Designing a nanobody against a helix-turn-helix protein

A surface that mixes greasy and charged groups poses a chemical problem: a binder must cover the hydrocarbon without stripping water from charges that it leaves unpaired. The site considered here, on a helix-turn-helix domain-containing protein from Hyphomicrobiales, offered such a mixture, with leucines, alanines and glycines lying among glutamates and an arginine. The binder was a nanobody, a single antibody domain with three variable loops, CDR1 to CDR3.

Target sequence: MDSMTEIMGVLRAGRALLGLSQEELAGLAGVSRQIVVRIEKGESNVLVDAIDKVRSALEAGGVIFIDGSPERGPGVAMTRRPDLGLPVVSSPPDRL

Starting nanobody: EVQLVESGGGLVQAGGSLRLSCVASGIGASLDYMAWYRQPPGNERDWVATIILGITGYADSVKGRFTVSRDNAKNTLYLQMNSLEPEDTATYYCWDTWRRIWGQGTLVTVSS

The predicted pose of the binder on its target:
Amino acid sequence: MDSMTEIMGVLRAGRALLGLSQEELAGLAGVSRQIVVRIEKGESNVLVDAIDKVRSALEAGGVIFIDGSPERGPGVAMTRRPDLGLPVVSSPPDRL
Amino acid sequence: EVQLVESGGGLVQAGGSLRLSCVASGIGASLDYMAWYRQPPGNERDWVATIILGITGYADSVKGRFTVSRDNAKNTLYLQMNSLEPEDTATYYCWDTWRRIWGQGTLVTVSS
Repeated sequence: MDSMTEIMGVLRAGRALLGLSQEELAGLAGVSRQIVVRIEKGESNVLVDAIDKVRSALEAGGVIFIDGSPERGPGVAMTRRPDLGLPVVSSPPDRL
Repeated sequence: EVQLVESGGGLVQAGGSLRLSCVASGIGASLDYMAWYRQPPGNERDWVATIILGITGYADSVKGRFTVSRDNAKNTLYLQMNSLEPEDTATYYCWDTWRRIWGQGTLVTVSS
């Protein structure tokens, strides 16, 4: 299993969960749109720092990254807002 | 069902300022995952700014001049627009990225 292919998949899925374009994610992460495009294509010459910025922006937006196991590849989920006394947004609608 | 209504648009001179509002209403309305887009006359909608939970992002063309914010008590999203340029002329829309809902838009015209 190519680890860059898995990284590409979970980052793209996380962006889809938040309903973001590549441009929006780039702005939130503080990187160029081209960097997001290259990361999602799995290009090998993208700096780890840029990948970390994109992942961190997705996590700040509520994405949980789930490690893979022998039985299941890696995945993503959304955090629920456990604020007592406030409404919790329902599960996200189907994605792209 | 959630509805979004923008307001605060109008005619303003270049260099001026304007604050747009977007009020969210309806059962389950929240401002957790929101964005502003704009549609210049005769063009497609362009991304302006996004606010998701505690983080914000801006298009390069507005960075430093526009600020997105929200007041959860009033269920209102704001776009503060400073140093306006004629190129900022557009209909401005709020967008709920989670529910995939557009508002109806508010027109901003910046005269030179």

All structures and binding effects described here were computed, and none was measured. Residues are numbered sequentially along each chain, without an antibody numbering scheme, and mutations always refer to the nanobody. Each mutant was made from the working design, the best sequence so far, and compared with it. The starting nanobody had no reliably modelled position on the target.

T97V + R99K, both in CDR3, was predicted to weaken binding. Valine removed a hydroxyl while keeping threonine's shape, and lysine preserved the positive charge. Neither parent nor mutant docked reliably, so no contact could explain the decline.

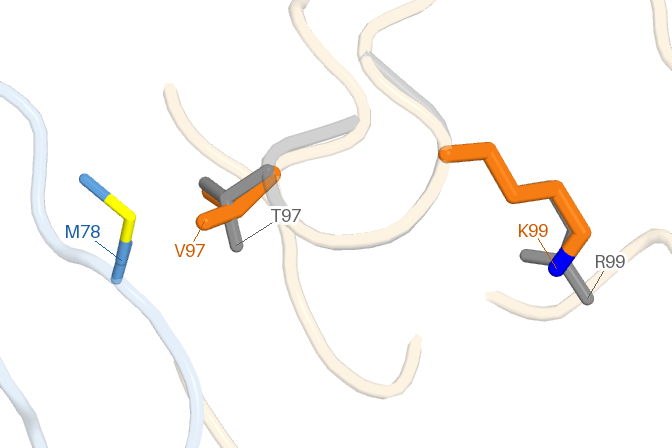
T97V + R99K near target Met78, with the old binder overlaid on the new pose; old side chains are gray, new ones orange and target residues blue. Only one of the repeated predictions is pictured each time, with dashes for its possible hydrogen bonds; some don't hold up in repeat predictions, and the text doesn't count them.

A35R, in CDR1, was also expected to weaken binding. A long, charged side chain replaced a methyl group, and the nanobody still lacked a dependable pose.

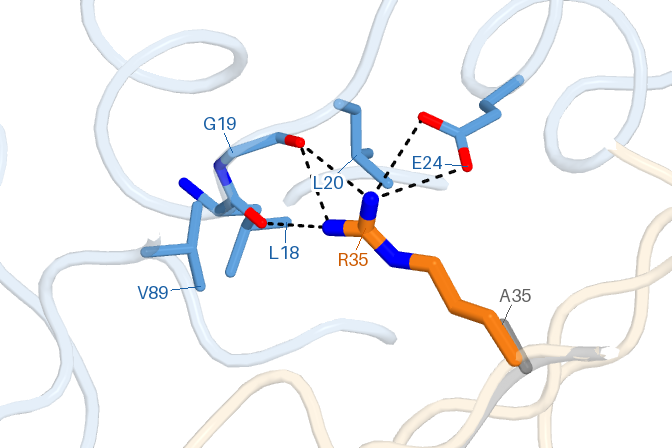
A35R with target Leu18, Gly19, Leu20 and Glu24, the old binder overlaid on the new pose.

With L53Y + R100L, predicted binding weakened again. The pair put an aromatic ring in CDR2 and removed a charge from CDR3, but no clear interface emerged from which to judge either change.

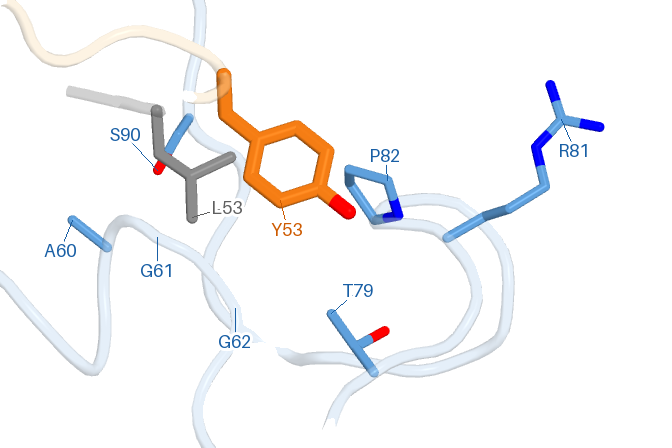
L53Y beside target Ala60, Gly61, Gly62 and Arg81.

Y33G probably weakened predicted binding, though this result was less certain. It removed a whole aromatic side chain from CDR1, and the docking remained unresolved.

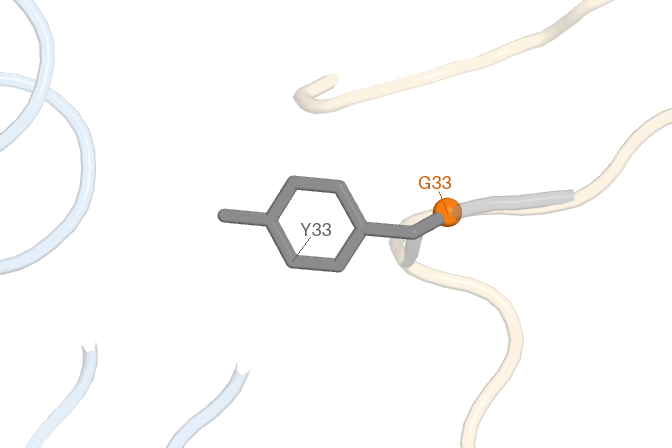
Y33G, the old binder overlaid on the new pose, with no target residue close enough to draw.

L53N left predicted binding about the same. Exchanging a greasy CDR2 side chain for a polar amide of similar size did not settle the nanobody on the target, and the mutation was not kept.

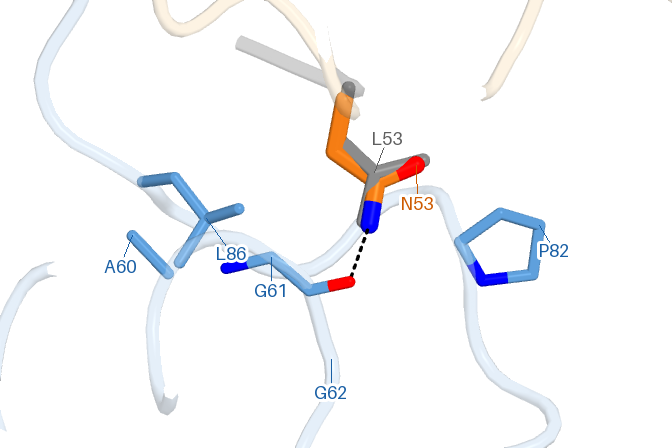
L53N with target Ala60, Gly61 and Gly62, the old binder overlaid on the new pose.

Y33L + I52L + L53T + G57V was predicted to weaken binding. These changes across CDR1 and CDR2 gave no trustworthy contacts, and their individual effects could not be separated.

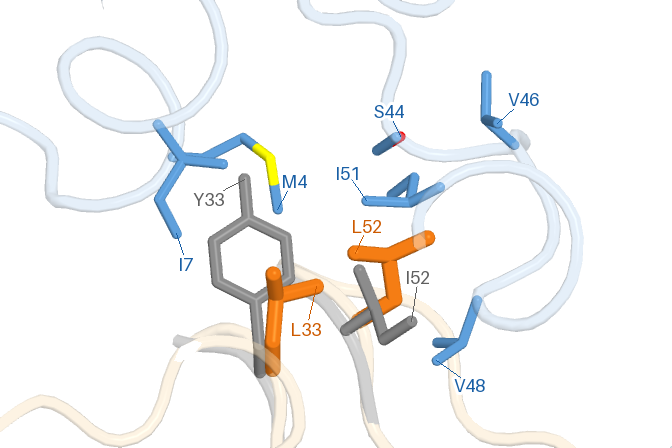
I52L and Y33L near target Met4, Ile7, Val46 and Val48, the old binder overlaid on the new pose.

For G57W + W98M, the prediction was likewise weaker binding. CDR2 gained a bulky indole ring and CDR3 lost one, with the pose still undetermined. The starting sequence remained the working design.

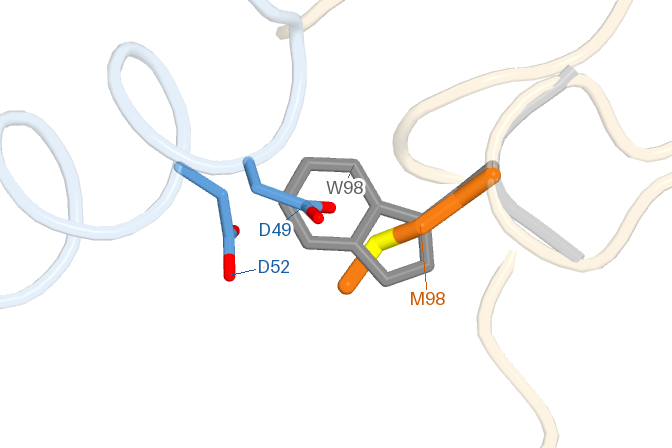
W98M near target Asp49 and Asp52, the old binder overlaid on the new pose.

G54T, in CDR2, was predicted to strengthen binding greatly, and it became the working design. The nanobody now had a well-defined pose, yet Thr54 itself only grazed target Ala60, too little to explain the gain. Glycine allows many backbone conformations and threonine far fewer, so the mutation may have held the loop in a shape that let its neighbors engage.

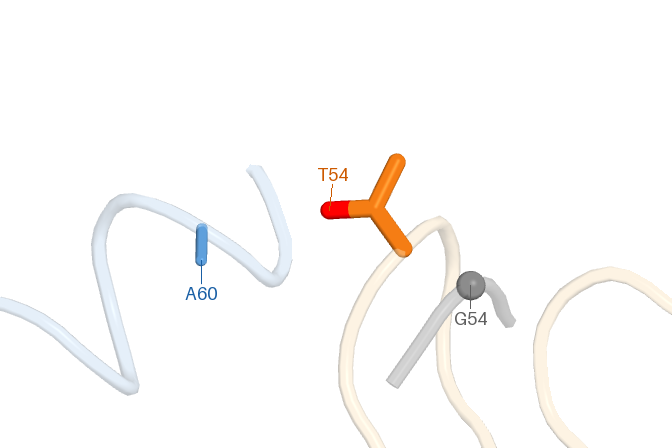
G54T beside target Ala60.

T50P, also in CDR2, sharply weakened predicted binding. Thr50 had hydrogen-bonded to target Glu24 and packed against target Leu28, and with proline the defined pose disappeared. Proline has no hydroxyl to offer a carboxylate and also constrains the backbone, and either could have mattered.

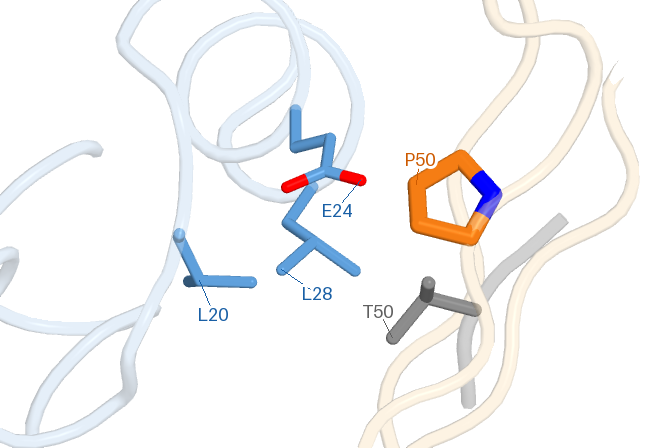
T50P with target Leu20, Glu24 and Leu28.

G28H + G57W + W98T + R100S was predicted to weaken binding severely. In the working design, Gly28 of CDR1 had brushed target Asp83, and Gly57 had brushed target Gly27 and Leu28. Trp98 had rested on target Met78 and Leu84, and Arg100 on target Asp94. The mutant had no reliable pose. Crowding at position 57 and lost CDR3 packing were both plausible causes.

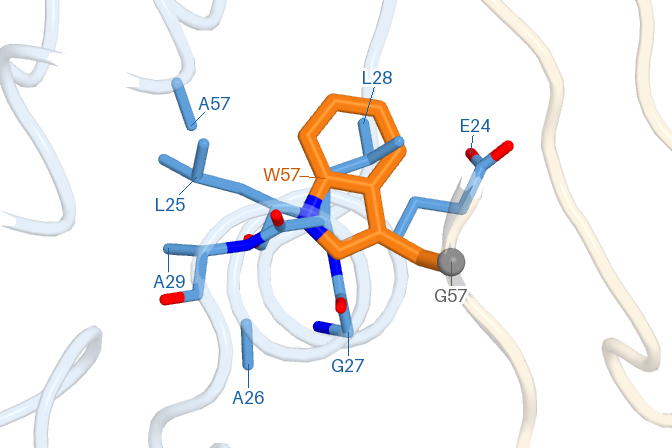
G57W near target Gly27 and Leu28, the mutant overlaid on the earlier design's pose.

I55S, in CDR2, made little difference to predicted binding and was not adopted. Ile55 had packed against target Leu28, Ala57 and Ala60, whereas serine only skimmed Leu28 and Ala60. The nanobody's Thr50 meanwhile shifted its packing from target Leu28 to Glu24. Evidently a side chain could sit well on a hydrophobic patch without being essential.

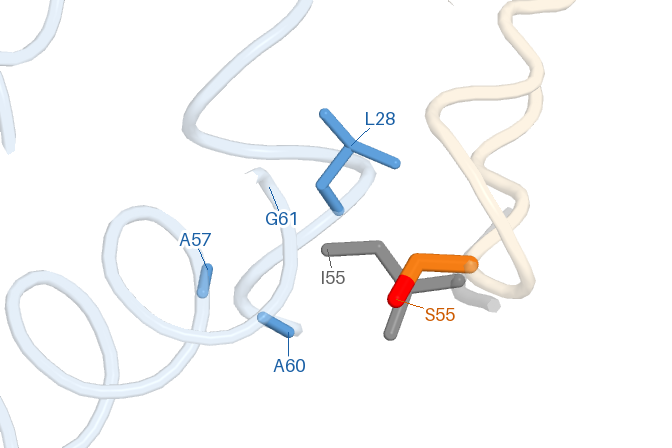
I55S with target Leu28, Ala57, Ala60 and Gly61.

T56A + T97R was predicted to strengthen binding and became the working design. Position 56 touched target Gly27 and Leu28 only lightly, before and after. Thr97 had just reached target Leu18, Gly19 and Glu24, but Arg97 formed a salt bridge with Glu24, hydrogen-bonded to the backbone of Gly19 and packed against Leu20. Arginine suits such a spot, with a hydrocarbon stem for the leucine and a charged tip for the oxygens. It was the likelier source of the gain, although it was never tested alone. The improvement came even though the nanobody's Tyr33 left target Leu18 and its Tyr37 lost a hydrogen bond to target Glu24.

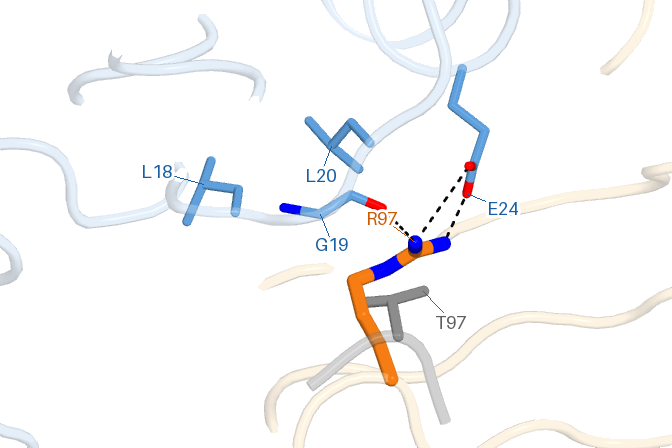
T97R with target Leu18, Gly19, Leu20 and Glu24.

I52L + L53N + A56S + W98D further strengthened predicted binding, and the whole set was carried forward. The pose shifted. Ile52 had packed on target Leu20 and Gly61, while Leu52 lay against Leu28 and Gly61. Position 53 traded packing on target Gly61 for a hydrogen bond to the backbone of Ala60, and Ser56 kept the same light touch as alanine. In CDR3, Trp98 had leaned on target Met78, whereas Asp98 lay against target Arg81 and formed a salt bridge with it. Elsewhere, the nanobody's Thr50 gained packing on target Glu24 and its Tyr33 lost contact with target Met78.

The new polar pairings offered a reasonable explanation, but no single mutation could take the credit. L53N had changed little in the undocked starting design, so any benefit from it presumably depended on its surroundings.

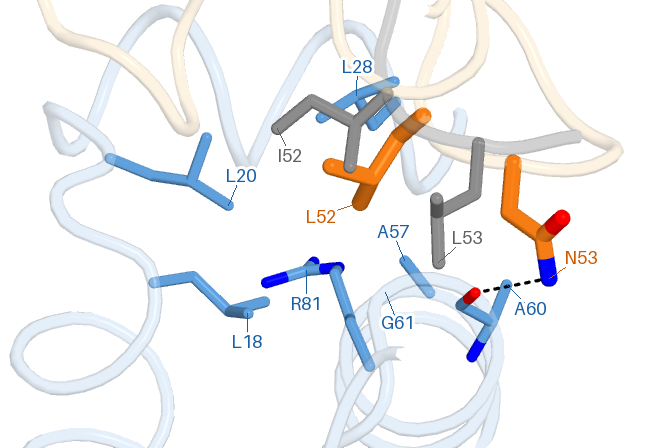
I52L and L53N with target Leu20, Leu28, Ala60, Gly61 and Arg81.

G28T had essentially no effect on predicted binding and was left behind. Gly28 had only skirted target Gly85, and threonine made no lasting contact, as might be expected at the edge of an interface.

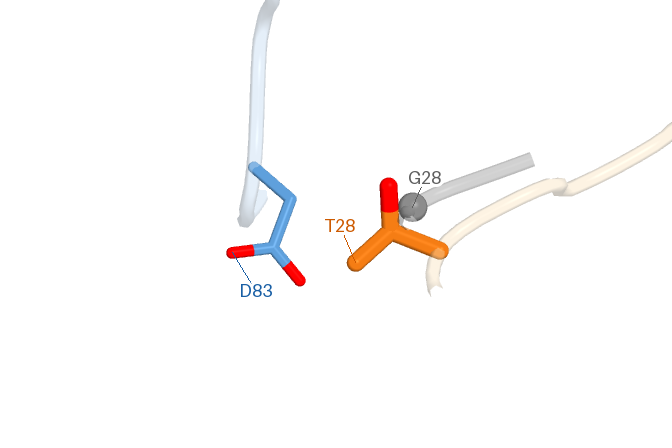
G28T near target Asp83, the old binder overlaid on the new pose.

T50K was predicted to weaken binding markedly. Thr50's hydrogen bond to target Glu24 and its packing on Glu24 and Leu28 gave way to a lysine that packed on Leu20 and formed a salt bridge with Glu24. That might look attractive in isolation, but the nanobody's Arg97 lost both its own bridge to Glu24 and its hydrogen bond to target Gly19. The lysine apparently competed for a carboxylate that was already well served.

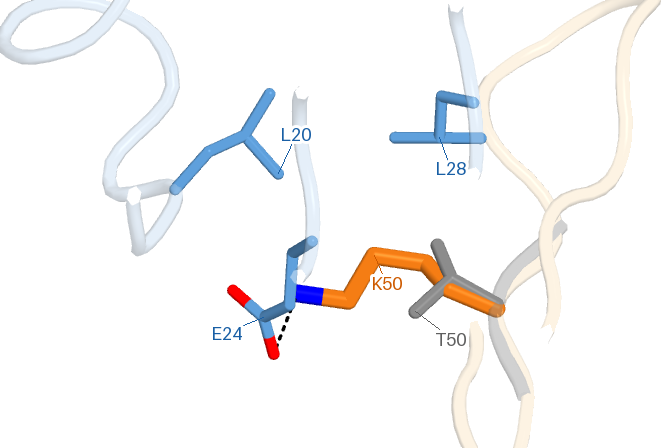
T50K with target Leu20, Glu24 and Leu28, the old binder overlaid on the new pose.

For I27A + Y33F + T50E + L52I, predicted binding was much weaker. Shortening Ile27 in CDR1 removed its packing on target Gly85. Tyr33 had packed on target Gly61 and Arg81 and hydrogen-bonded to the arginine, while phenylalanine, lacking the hydroxyl, kept only the packing on Arg81. Ile52 retained leucine's contacts and added target Leu20. Glu50 replaced threonine's hydrogen bond with a negative charge close to target Glu24. That repulsion was a likely culprit, though the CDR1 losses may have contributed.

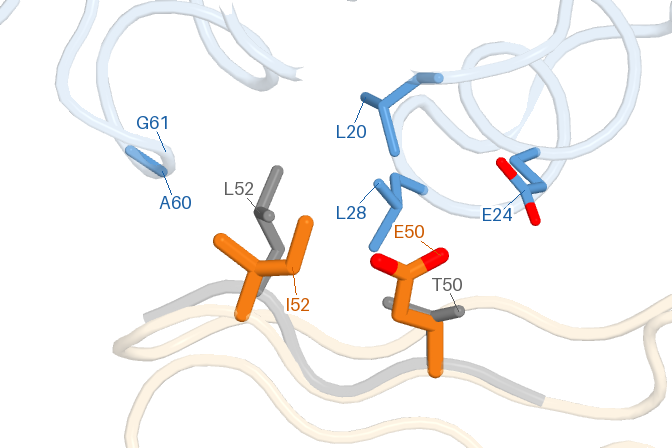
L52I and T50E with target Leu20, Glu24, Leu28 and Gly61, the old binder overlaid on the new pose.

G57R alone was enough to weaken predicted binding greatly. Gly57 had made only glancing contact with target Gly27 and Leu28, yet with arginine no dependable pose remained. The helix may have left no room for a side chain, or CDR2 may have needed glycine's backbone freedom.

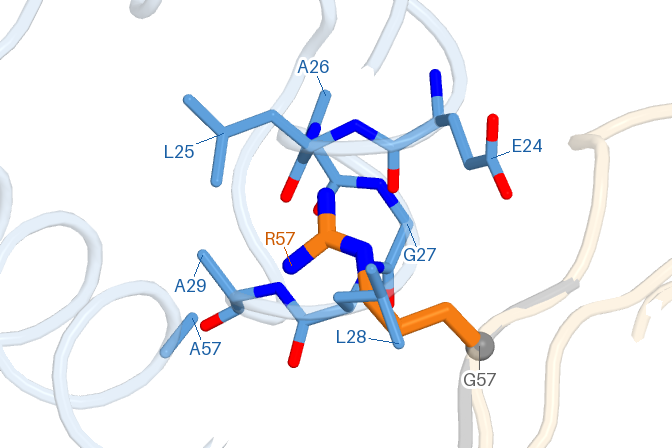
G57R near target Glu24, Gly27 and Leu28, the mutant overlaid on the earlier design's pose.

Y33F + T50L + S56P + G57S was expected to weaken binding sharply, and it too lost the defined pose. It removed the hydroxyls with which Tyr33 and Thr50 had bonded to target Arg81 and Glu24, respectively. It also stiffened CDR2 where Ser56 and Gly57 had passed target Gly27 and Leu28. Any of these changes could have been responsible.

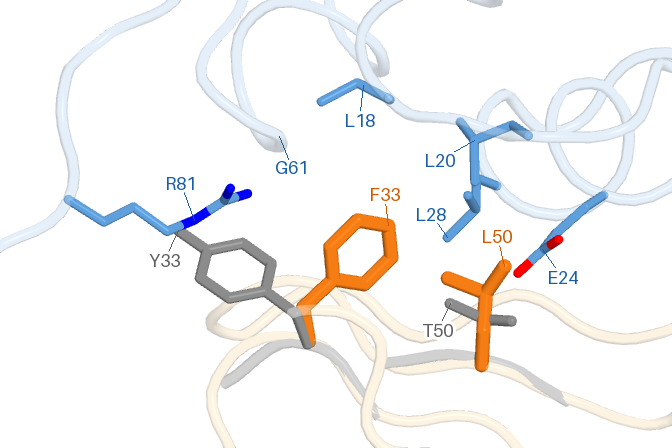
T50L and Y33F with target Glu24, Leu28, Gly61 and Arg81, the mutant overlaid on the earlier design's pose.

The best design overall differed from the start by I52L + L53N + G54T + T56S + T97R + W98D. It had a well-defined modelled interface and was predicted to bind far more strongly than the starting nanobody.

Final nanobody: EVQLVESGGGLVQAGGSLRLSCVASGIGASLDYMAWYRQPPGNERDWVATILNTISGYADSVKGRFTVSRDNAKNTLYLQMNSLEPEDTATYYCWDRDRRIWGQGTLVTVSS

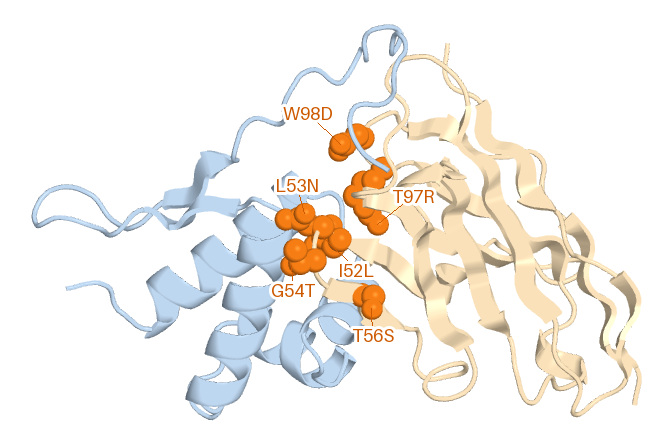
The final complex, with the target pale blue, the binder pale orange and side chains that differ from the start as orange spheres.

The predictions favored a binder that gave target Glu24 and Arg81 each a hydroxyl and an opposite charge. Glu24 was met by the nanobody's Thr50 and Arg97, the latter also bonding to the backbone of target Gly19, and Arg81 was met by Tyr33 and Asp98. Hydrophobic side chains supplied packing: Leu52 on target Leu28 and Gly61, framework Trp47 on target Glu23 and Glu24, and Ile27 on target Gly85. Ile55 covered target Leu28, Ala57 and Ala60, although serine was tolerated there. The amide of Asn53 bonded to the backbone of target Ala60.

The predictions also favored threonine over glycine at nanobody position 54, perhaps for loop shape, and glycine at position 57. They argued against a large side chain at 57, against either charge or proline at 50, and more tentatively against removing the hydroxyl of Tyr33. At position 50, every replacement tried, alone or in combination, came with much weaker predicted binding, suggesting that this target wants a small, neutral hydrogen-bond donor beside Glu24.